# Tuning a minibinder against a bacterial DUF2750 domain-containing protein

Target, a DUF2750 domain-containing protein: MDLIPFLIFKTESGQVEFAQWRTQAGDAALAVFQDRAKAESFIQVSSLGESWMVMQPALPMLQSIFKAMIQAGVLFAVLDPDEKSARTVYNLAEVVAAAESWFSTNNGKK

Starting binder: MALSLLALYERHYGPERARRRRERRSPDGVIRAPLAEIEAGFDDPAALRRFRRYVRASLRRTGRQ

Predicted starting complex, target first:
């Protein structure tokens, strides 16, 4: 099990682009992956193109990216999406809140 | 201790909160965000430097076209 997920992205014209997925309810979601091979397979299957790359953001970077997704109106992440399904859906605001609670608890102890 | 944001979520809310769902196949869509807004949201300077390294690598790849 990888503890640090992977994202796929591209940069163009002062923008960063991330791969989107959809929940059954039709909401936009950020695609995240447990390992590099799954992220690379998604790029190929989705025909995203050679300019797309994989990043592995450690916790502080991942938290900042998730906050940016929320600001962009993307409220969910899906883990390991493939052609047909994604198994787990996370609420991004809840993920960020859990991380902030953990940091607050551990700043003075643990 | 290496921690995943997703593992923190499950520890904080319990594993049943991130429920398994059958999702529809995604169309080829993208989420766009301005680089300046993302960078302004970083609190950790080391994380911002690593993010900028990814951005530079991506720009090199895009610029080769």
């Amino acid at each position: 099990m990888d503890l640090i997920p992977f994202l796929i992205f591209k940069t163009e014209s002062g923008q960063v682009e991330f791969a989107q997925w959809r929940t059954q309810a039709g909401d936009a979601a950020l695609a995240v992956f447990q390992d590099r091979a799954k992220a690379e397979s998604f790029i190929q299957v989705s025909s995203l193109g050679e300019s797309w790359m994989v990043m592995q953001p450690a916790l502080p970077m991942l938290q900042s990216i998730f906050k940016a997704m929320i600001q962009a109106g993307v409220l969910f992440a899906v883990l390991d999406p493939d052609e047909k399904s994604a198994r787990t859906v996370y609420n991004l605001a809840e993920v960020v809140a859990a991380a902030e609670s953990w940091f607050s608890t551990n700043n003075g102890k643990k | 201790m290496a921690l995943s944001l997703l593992a923190l979520y499950e520890r904080h809310y319990g594993p049943e909160r991130a429920r398994r769902r059958r999702e529809r196949r995604s169309p080829d869509g993208v989420i766009r965000a301005p680089l300046a807004e993302i960078e302004a949201g970083f609190d950790d300077p080391a994380a911002l430097r690593r993010f900028r390294r990814y951005v530079r690598a991506s720009l090199r790849r895009t610029g080769r076209q």

Every structure and binding effect described here is predicted by computation rather than measured.

## Round 1: R61E

Binder Arg61, in helix 3, rests against target Ser51 and Met53. With R61E, the binder is predicted to bind much as before. Glutamate touches the same pair, suggesting that this contact does not depend on charge. The starting binder remains the working design.

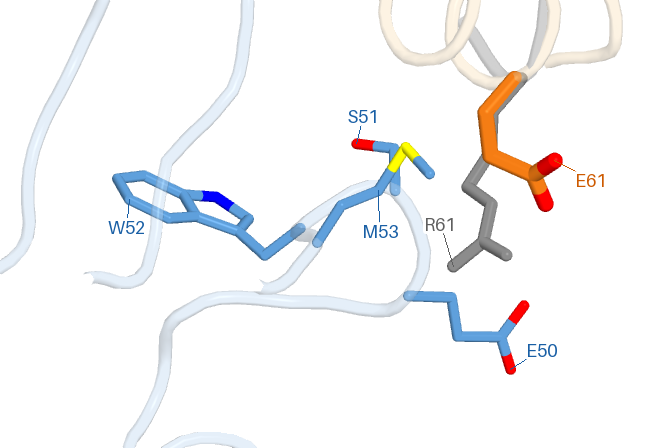
R61E beside target Ser51 and Met53, with the old side chain gray, the new one orange and target residues blue. The close-ups each come from a single predicted structure, whose polar contacts are dashed; a bond that most other predictions lack is treated as absent in the text.

## Round 2: D28Y

Binder Asp28, in the strand, has no consistent target partner. Per the model, binding after D28Y moves neither up nor down. Tyrosine reaches target Trp21, Phe42 and Ser46, but losses elsewhere may offset this packing. Asp28 stays.

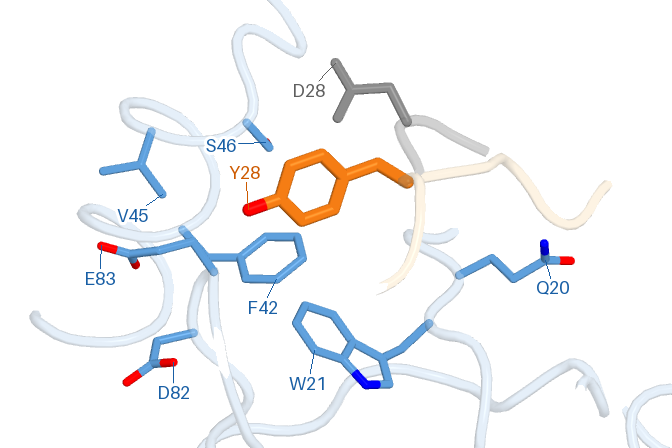
D28Y with target Trp21, Phe42 and Ser46.

## Round 3: I38V

Binder Ile38, in helix 2, sits against target Val16 and Ala68. Should I38V be adopted, the target is expected to be held more tightly. Valine keeps both partners with one less carbon, while contacts shift elsewhere. The smaller side chain may let the helix settle more comfortably. I38V enters the working design.

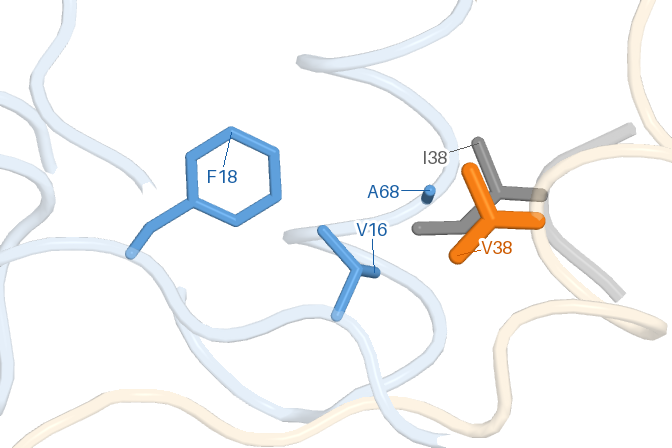
I38V with target Val16, Phe18 and Ala68.

## Round 4: A18Q

Binder Ala18, in a loop, touches target Tyr90 and shares a backbone hydrogen bond with target Val89. The predicted effect of A18Q, judged against the working design, is neutral. Glutamine gives up both contacts and only grazes target Arg87, so those contacts appear dispensable. Ala18 stays.

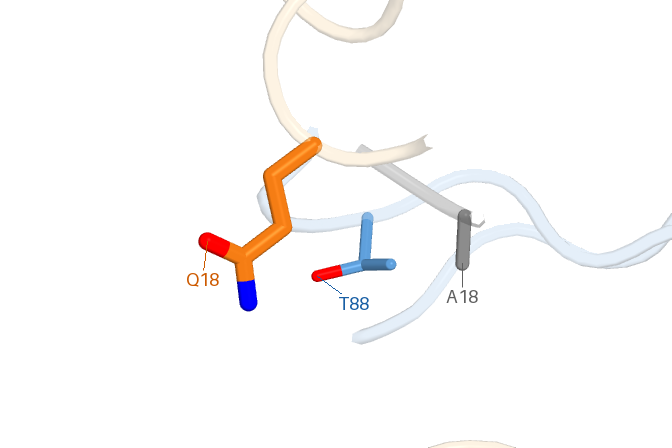
A18Q near target Thr88, with the old binder laid onto the new pose.

## Round 5: A2F and R19S

Binder loop residue Ala2 contacts target Ile4, while Arg19, in another binder loop, skims target Arg87 and Thr88. Evaluated together, A2F and R19S neither help nor hurt modelled binding. Phenylalanine merely brushes target Asp2 and Leu3, and serine target Val89, probably too lightly to matter. Neither is kept.

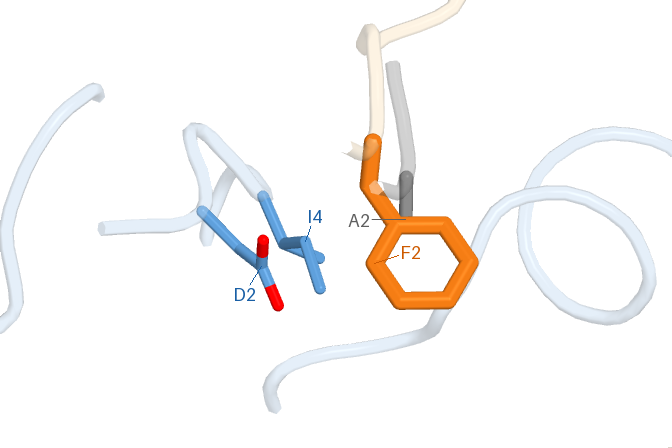
A2F with target Asp2 and Ile4.

## Round 6: R24P and G41V

Binder loop residue Arg24 leans on target Lys84, and binder Gly41, in helix 2, scarcely reaches target Ser64. With R24P and G41V, the binder is predicted to bind more avidly. Proline meets target Lys84 and Ser85, while valine covers target Ser64, Lys67 and Ala68. A stiffer loop or added packing could be responsible, but this round cannot separate them. Both mutations are carried forward.

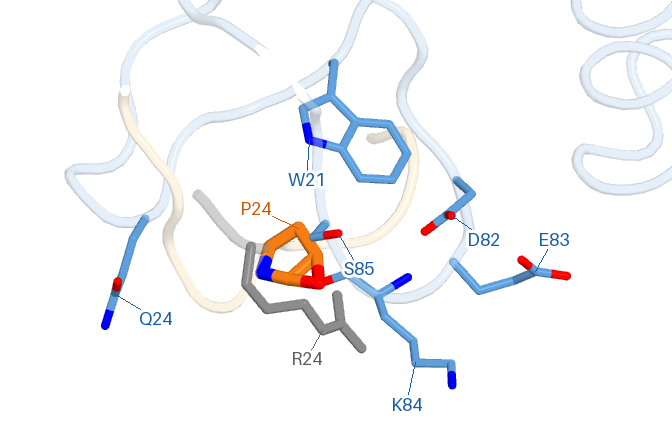
R24P with target Glu83, Lys84 and Ser85.

## Round 7: Y54L

Binder Tyr54, in helix 3, lies against target Phe9, Met55 and Met61 and hydrogen-bonds to the target backbone at Gln56. Per the model, binding after Y54L stays level. Leucine loses the bond but keeps the hydrophobic partners, suggesting that packing is this position's main job. Tyr54 stays.

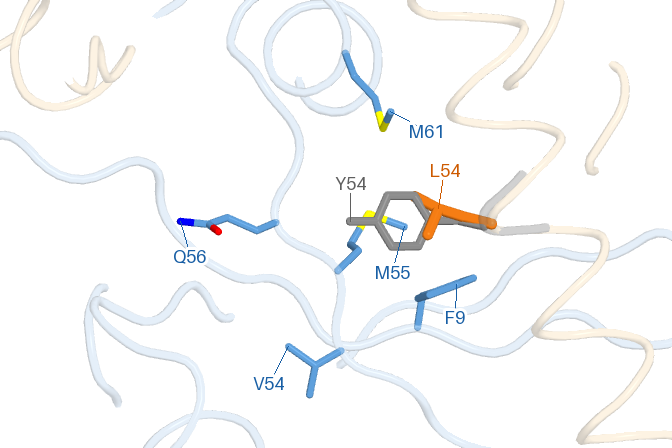
Y54L with target Phe9, Met55, Gln56 and Met61.

## Round 8: M1S

Met1, at the binder's amino terminus, makes no lasting contact with the target. Should M1S be adopted, the model expects a tighter hold. Serine makes no lasting contact either. A backbone hydrogen bond returns between binder Gly29 and target Gln20, but the local contacts do not explain the gain. M1S joins the working design.

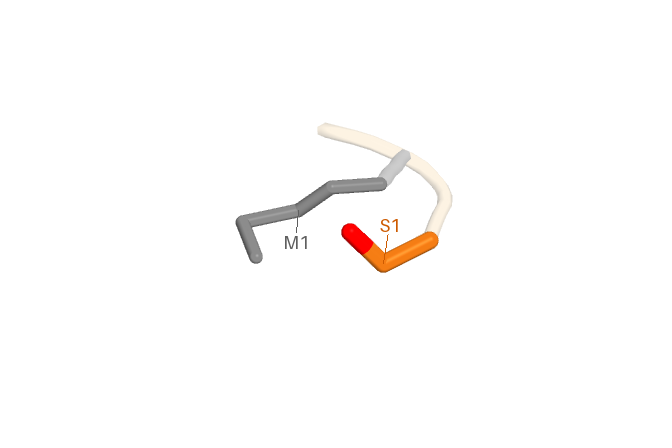
M1S, with no target residue close enough to draw.

## Round 9: S58M

Binder Ser58, in helix 3, touches target Phe9 and hydrogen-bonds to both the backbone and side chain of target Thr11. The computed effect of S58M is a reduction in binding. Methionine spreads across target Phe9, Lys10, Thr11, Trp52 and Met53 but makes neither bond. Neighboring binder residues also lose contacts, so bulk may compound the loss of the hydroxyl. Ser58 stays.

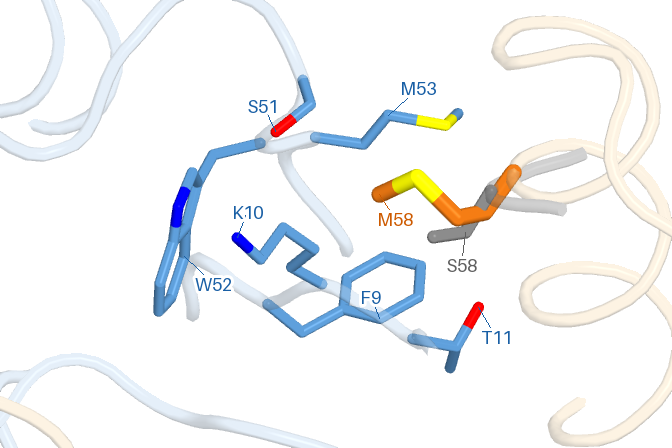
S58M with target Phe9, Thr11, Trp52 and Met53.

## Round 10: L3F and L6R

Leu3, in the binder's opening loop, touches target Trp102, and binder Leu6, in helix 1, contacts target Phe66, Tyr90 and Val95. When evaluated, L3F with L6R leaves predicted binding about the same. Phenylalanine adds target Ala99, whereas arginine leaves its patch and only brushes target Met1 and Leu3. The effects may be small or may cancel. Neither mutation is kept.

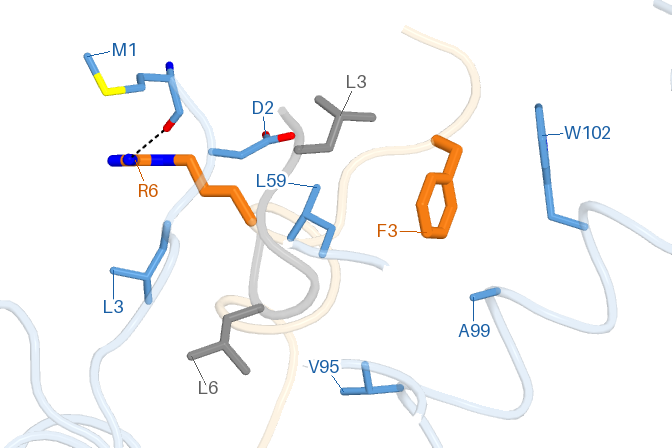
L3F and L6R with target Met1, Leu3, Val95, Ala99 and Trp102.

## Round 11: V38W

Binder Val38 faces target Val16 and Ala68 from helix 2. With V38W, the binder is predicted to bind far less avidly. Tryptophan adds target Phe18 and Met69 and a hydrogen bond to the target backbone at Val16, yet binder Val41 and Phe51 each lose a contact. The large ring probably pries the surfaces apart, consistent with valine also outranking isoleucine. Val38 stays.

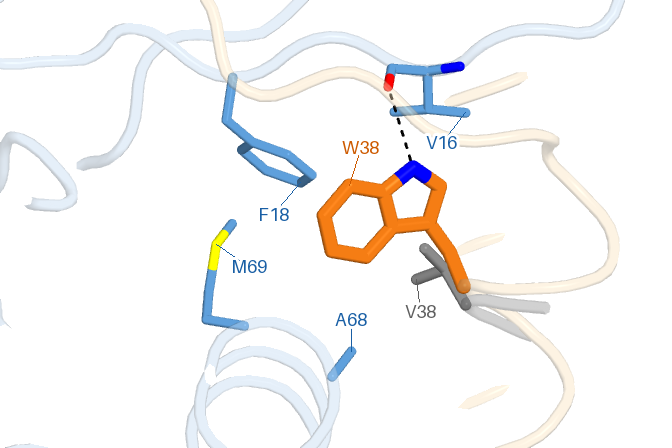
V38W with target Val16, Phe18, Ala68 and Met69.

## Round 12: V41N

Binder Val41, in helix 2, covers target Ser64, Lys67 and Ala68. Modelled binding after V41N moves neither up nor down. Asparagine still contacts all of these and hydrogen-bonds to target Gln71, so the site seems to accept polar as well as nonpolar side chains. Val41 stays.

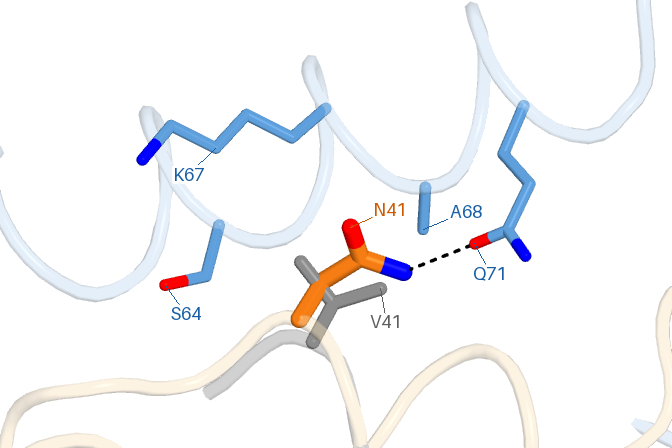
V41N with target Ser64, Lys67, Ala68 and Gln71.

## Round 13: D44E and F51E

Binder loop residue Asp44 grazes target Pro60, while binder Phe51, in helix 3, nestles among target Met55, Met61 and Ile65. Should D44E and F51E be adopted, the predicted hold is far weaker. The model cannot place this variant reliably, so its contacts are unknown. Putting a charge into a hydrophobic patch seems a likelier cause than lengthening an acidic side chain, though neither mutation is tested alone. Both are dropped.

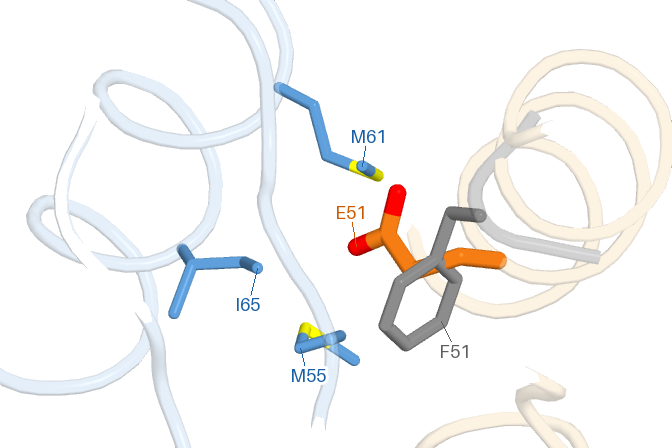
F51E with target Met55, Met61 and Ile65, the variant laid onto the earlier design's pose.

## Round 14: F42L

Binder Phe42, in the loop after helix 2, presses on target Met61 and Ser64. The expected effect of F42L is weaker binding. Leucine keeps both partners, but binder Val38 loses its packing against target Val16 and Ala68. The aromatic ring may help position the adjoining helix. Phe42 stays.

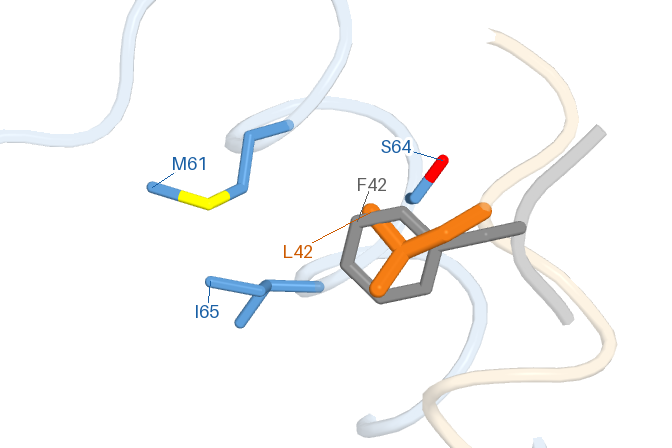
F42L with target Met61, Ser64 and Ile65.

## Round 15: R25G and A33L

Binder loop residue Arg25 lightly touches target Trp21 and Asp82 through Lys84, and binder strand residue Ala33 pairs its backbone with target Val16. Evaluated together, R25G and A33L neither help nor hurt computed binding. Glycine forms a backbone hydrogen bond with target Lys84, and leucine keeps the pairing while reaching target Ala68. These additions apparently offer little net benefit, and neither mutation is kept.

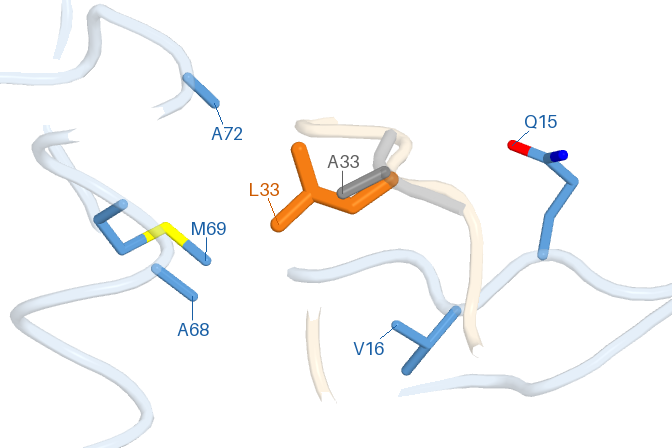
A33L with target Val16 and Ala68.

## Round 16: V55N

Binder Val55, in helix 3, just reaches target Phe9 and Thr11. With V55N, the binder is expected to bind about as before. Asparagine hydrogen-bonds to the side chain of target Thr11 while binder Ser58 stops doing so, plausibly an even trade. Val55 stays.

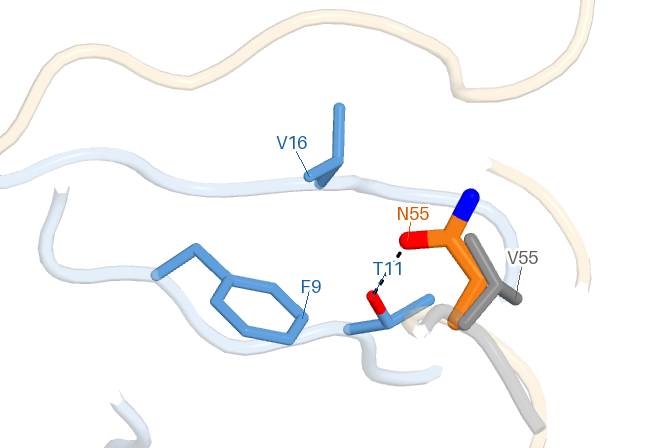
V55N with target Phe9, Thr11 and Val16.

## Round 17: I31Y

Binder Ile31, in the strand, pairs its backbone with target Phe18 and fits among target Gln20, Leu30, Met69 and Val74. Per the model, binding after I31Y moves sharply downward. Tyrosine preserves the pairing but exchanges packing against target Gln20 and Leu30 for Phe18 and Ala72. Its long ring and polar tip probably fit this largely hydrophobic pocket poorly. Ile31 stays.

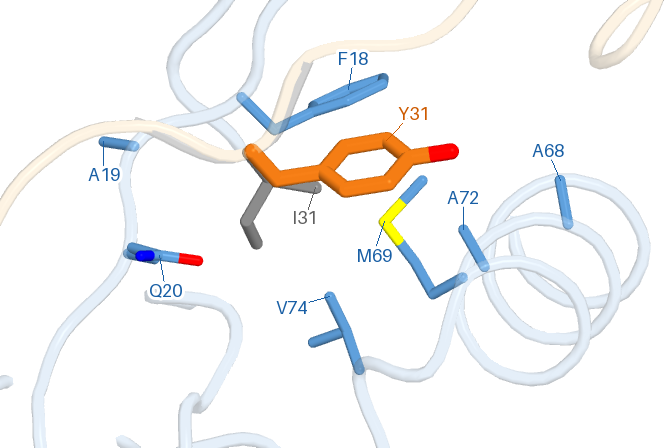
I31Y with target Phe18, Gln20, Met69, Ala72 and Val74.

## Round 18: R25G and V41A

Binder Arg25 skims target Trp21 and the target loop around Lys84, while binder Val41 rests on target Ser64, Lys67 and Ala68. Should R25G and V41A be adopted, the predicted hold is about equally tight. Glycine again bonds to the backbone of target Lys84. Alanine touches target Ala68 and bonds through its backbone to target Ser64, again suggesting that valine is not essential. Neither mutation is kept.

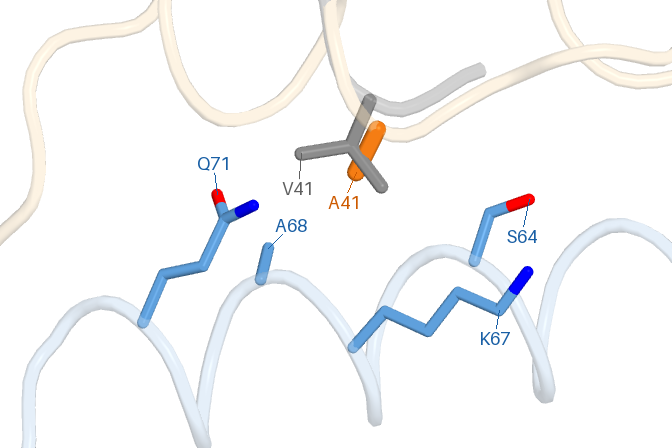
V41A with target Ser64, Lys67 and Ala68.

## The resulting design

The best design overall carries M1S, R24P, I38V and G41V. Its predicted binding is far better than that of the starting binder, and its interface is modelled with confidence.

Final binder: SALSLLALYERHYGPERARRRREPRSPDGVIRAPLAEVEAVFDDPAALRRFRRYVRASLRRTGRQ

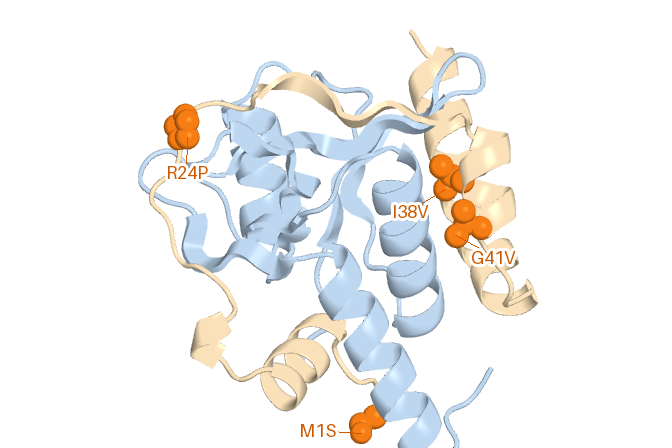
The final complex, with the target pale blue, the binder pale orange and side chains that differ from the start as orange spheres.

## What this target wants from a binder

The predictions favor a binder strand paired with the target backbone at Val16, Phe18 and Gln20, supported by well-fitted hydrophobic side chains. On the binder, they favor aliphatic Ile31 in the pocket by target Leu30 and Met69, compact Val38 against target Val16 and Ala68, and aromatic Phe42 against target Met61. Binder position 51 probably needs to stay hydrophobic, and small, polar Ser58 suits target Thr11.

The models also prefer binder Ser1, for unclear reasons, and Pro24 with Val41 as a pair. Binder positions 18, 28, 41, 54, 55 and 61 tolerate the substitutions tried. Binder helix 1 covers the target surface around Tyr90 and Val95, but its needs are little tested.

The predictions argue against bulkier residues at binder positions 31, 38 and 58, leucine at 42 and, probably, a charge at 51. At the size-sensitive sites, fit appears to matter more than reaching additional target residues.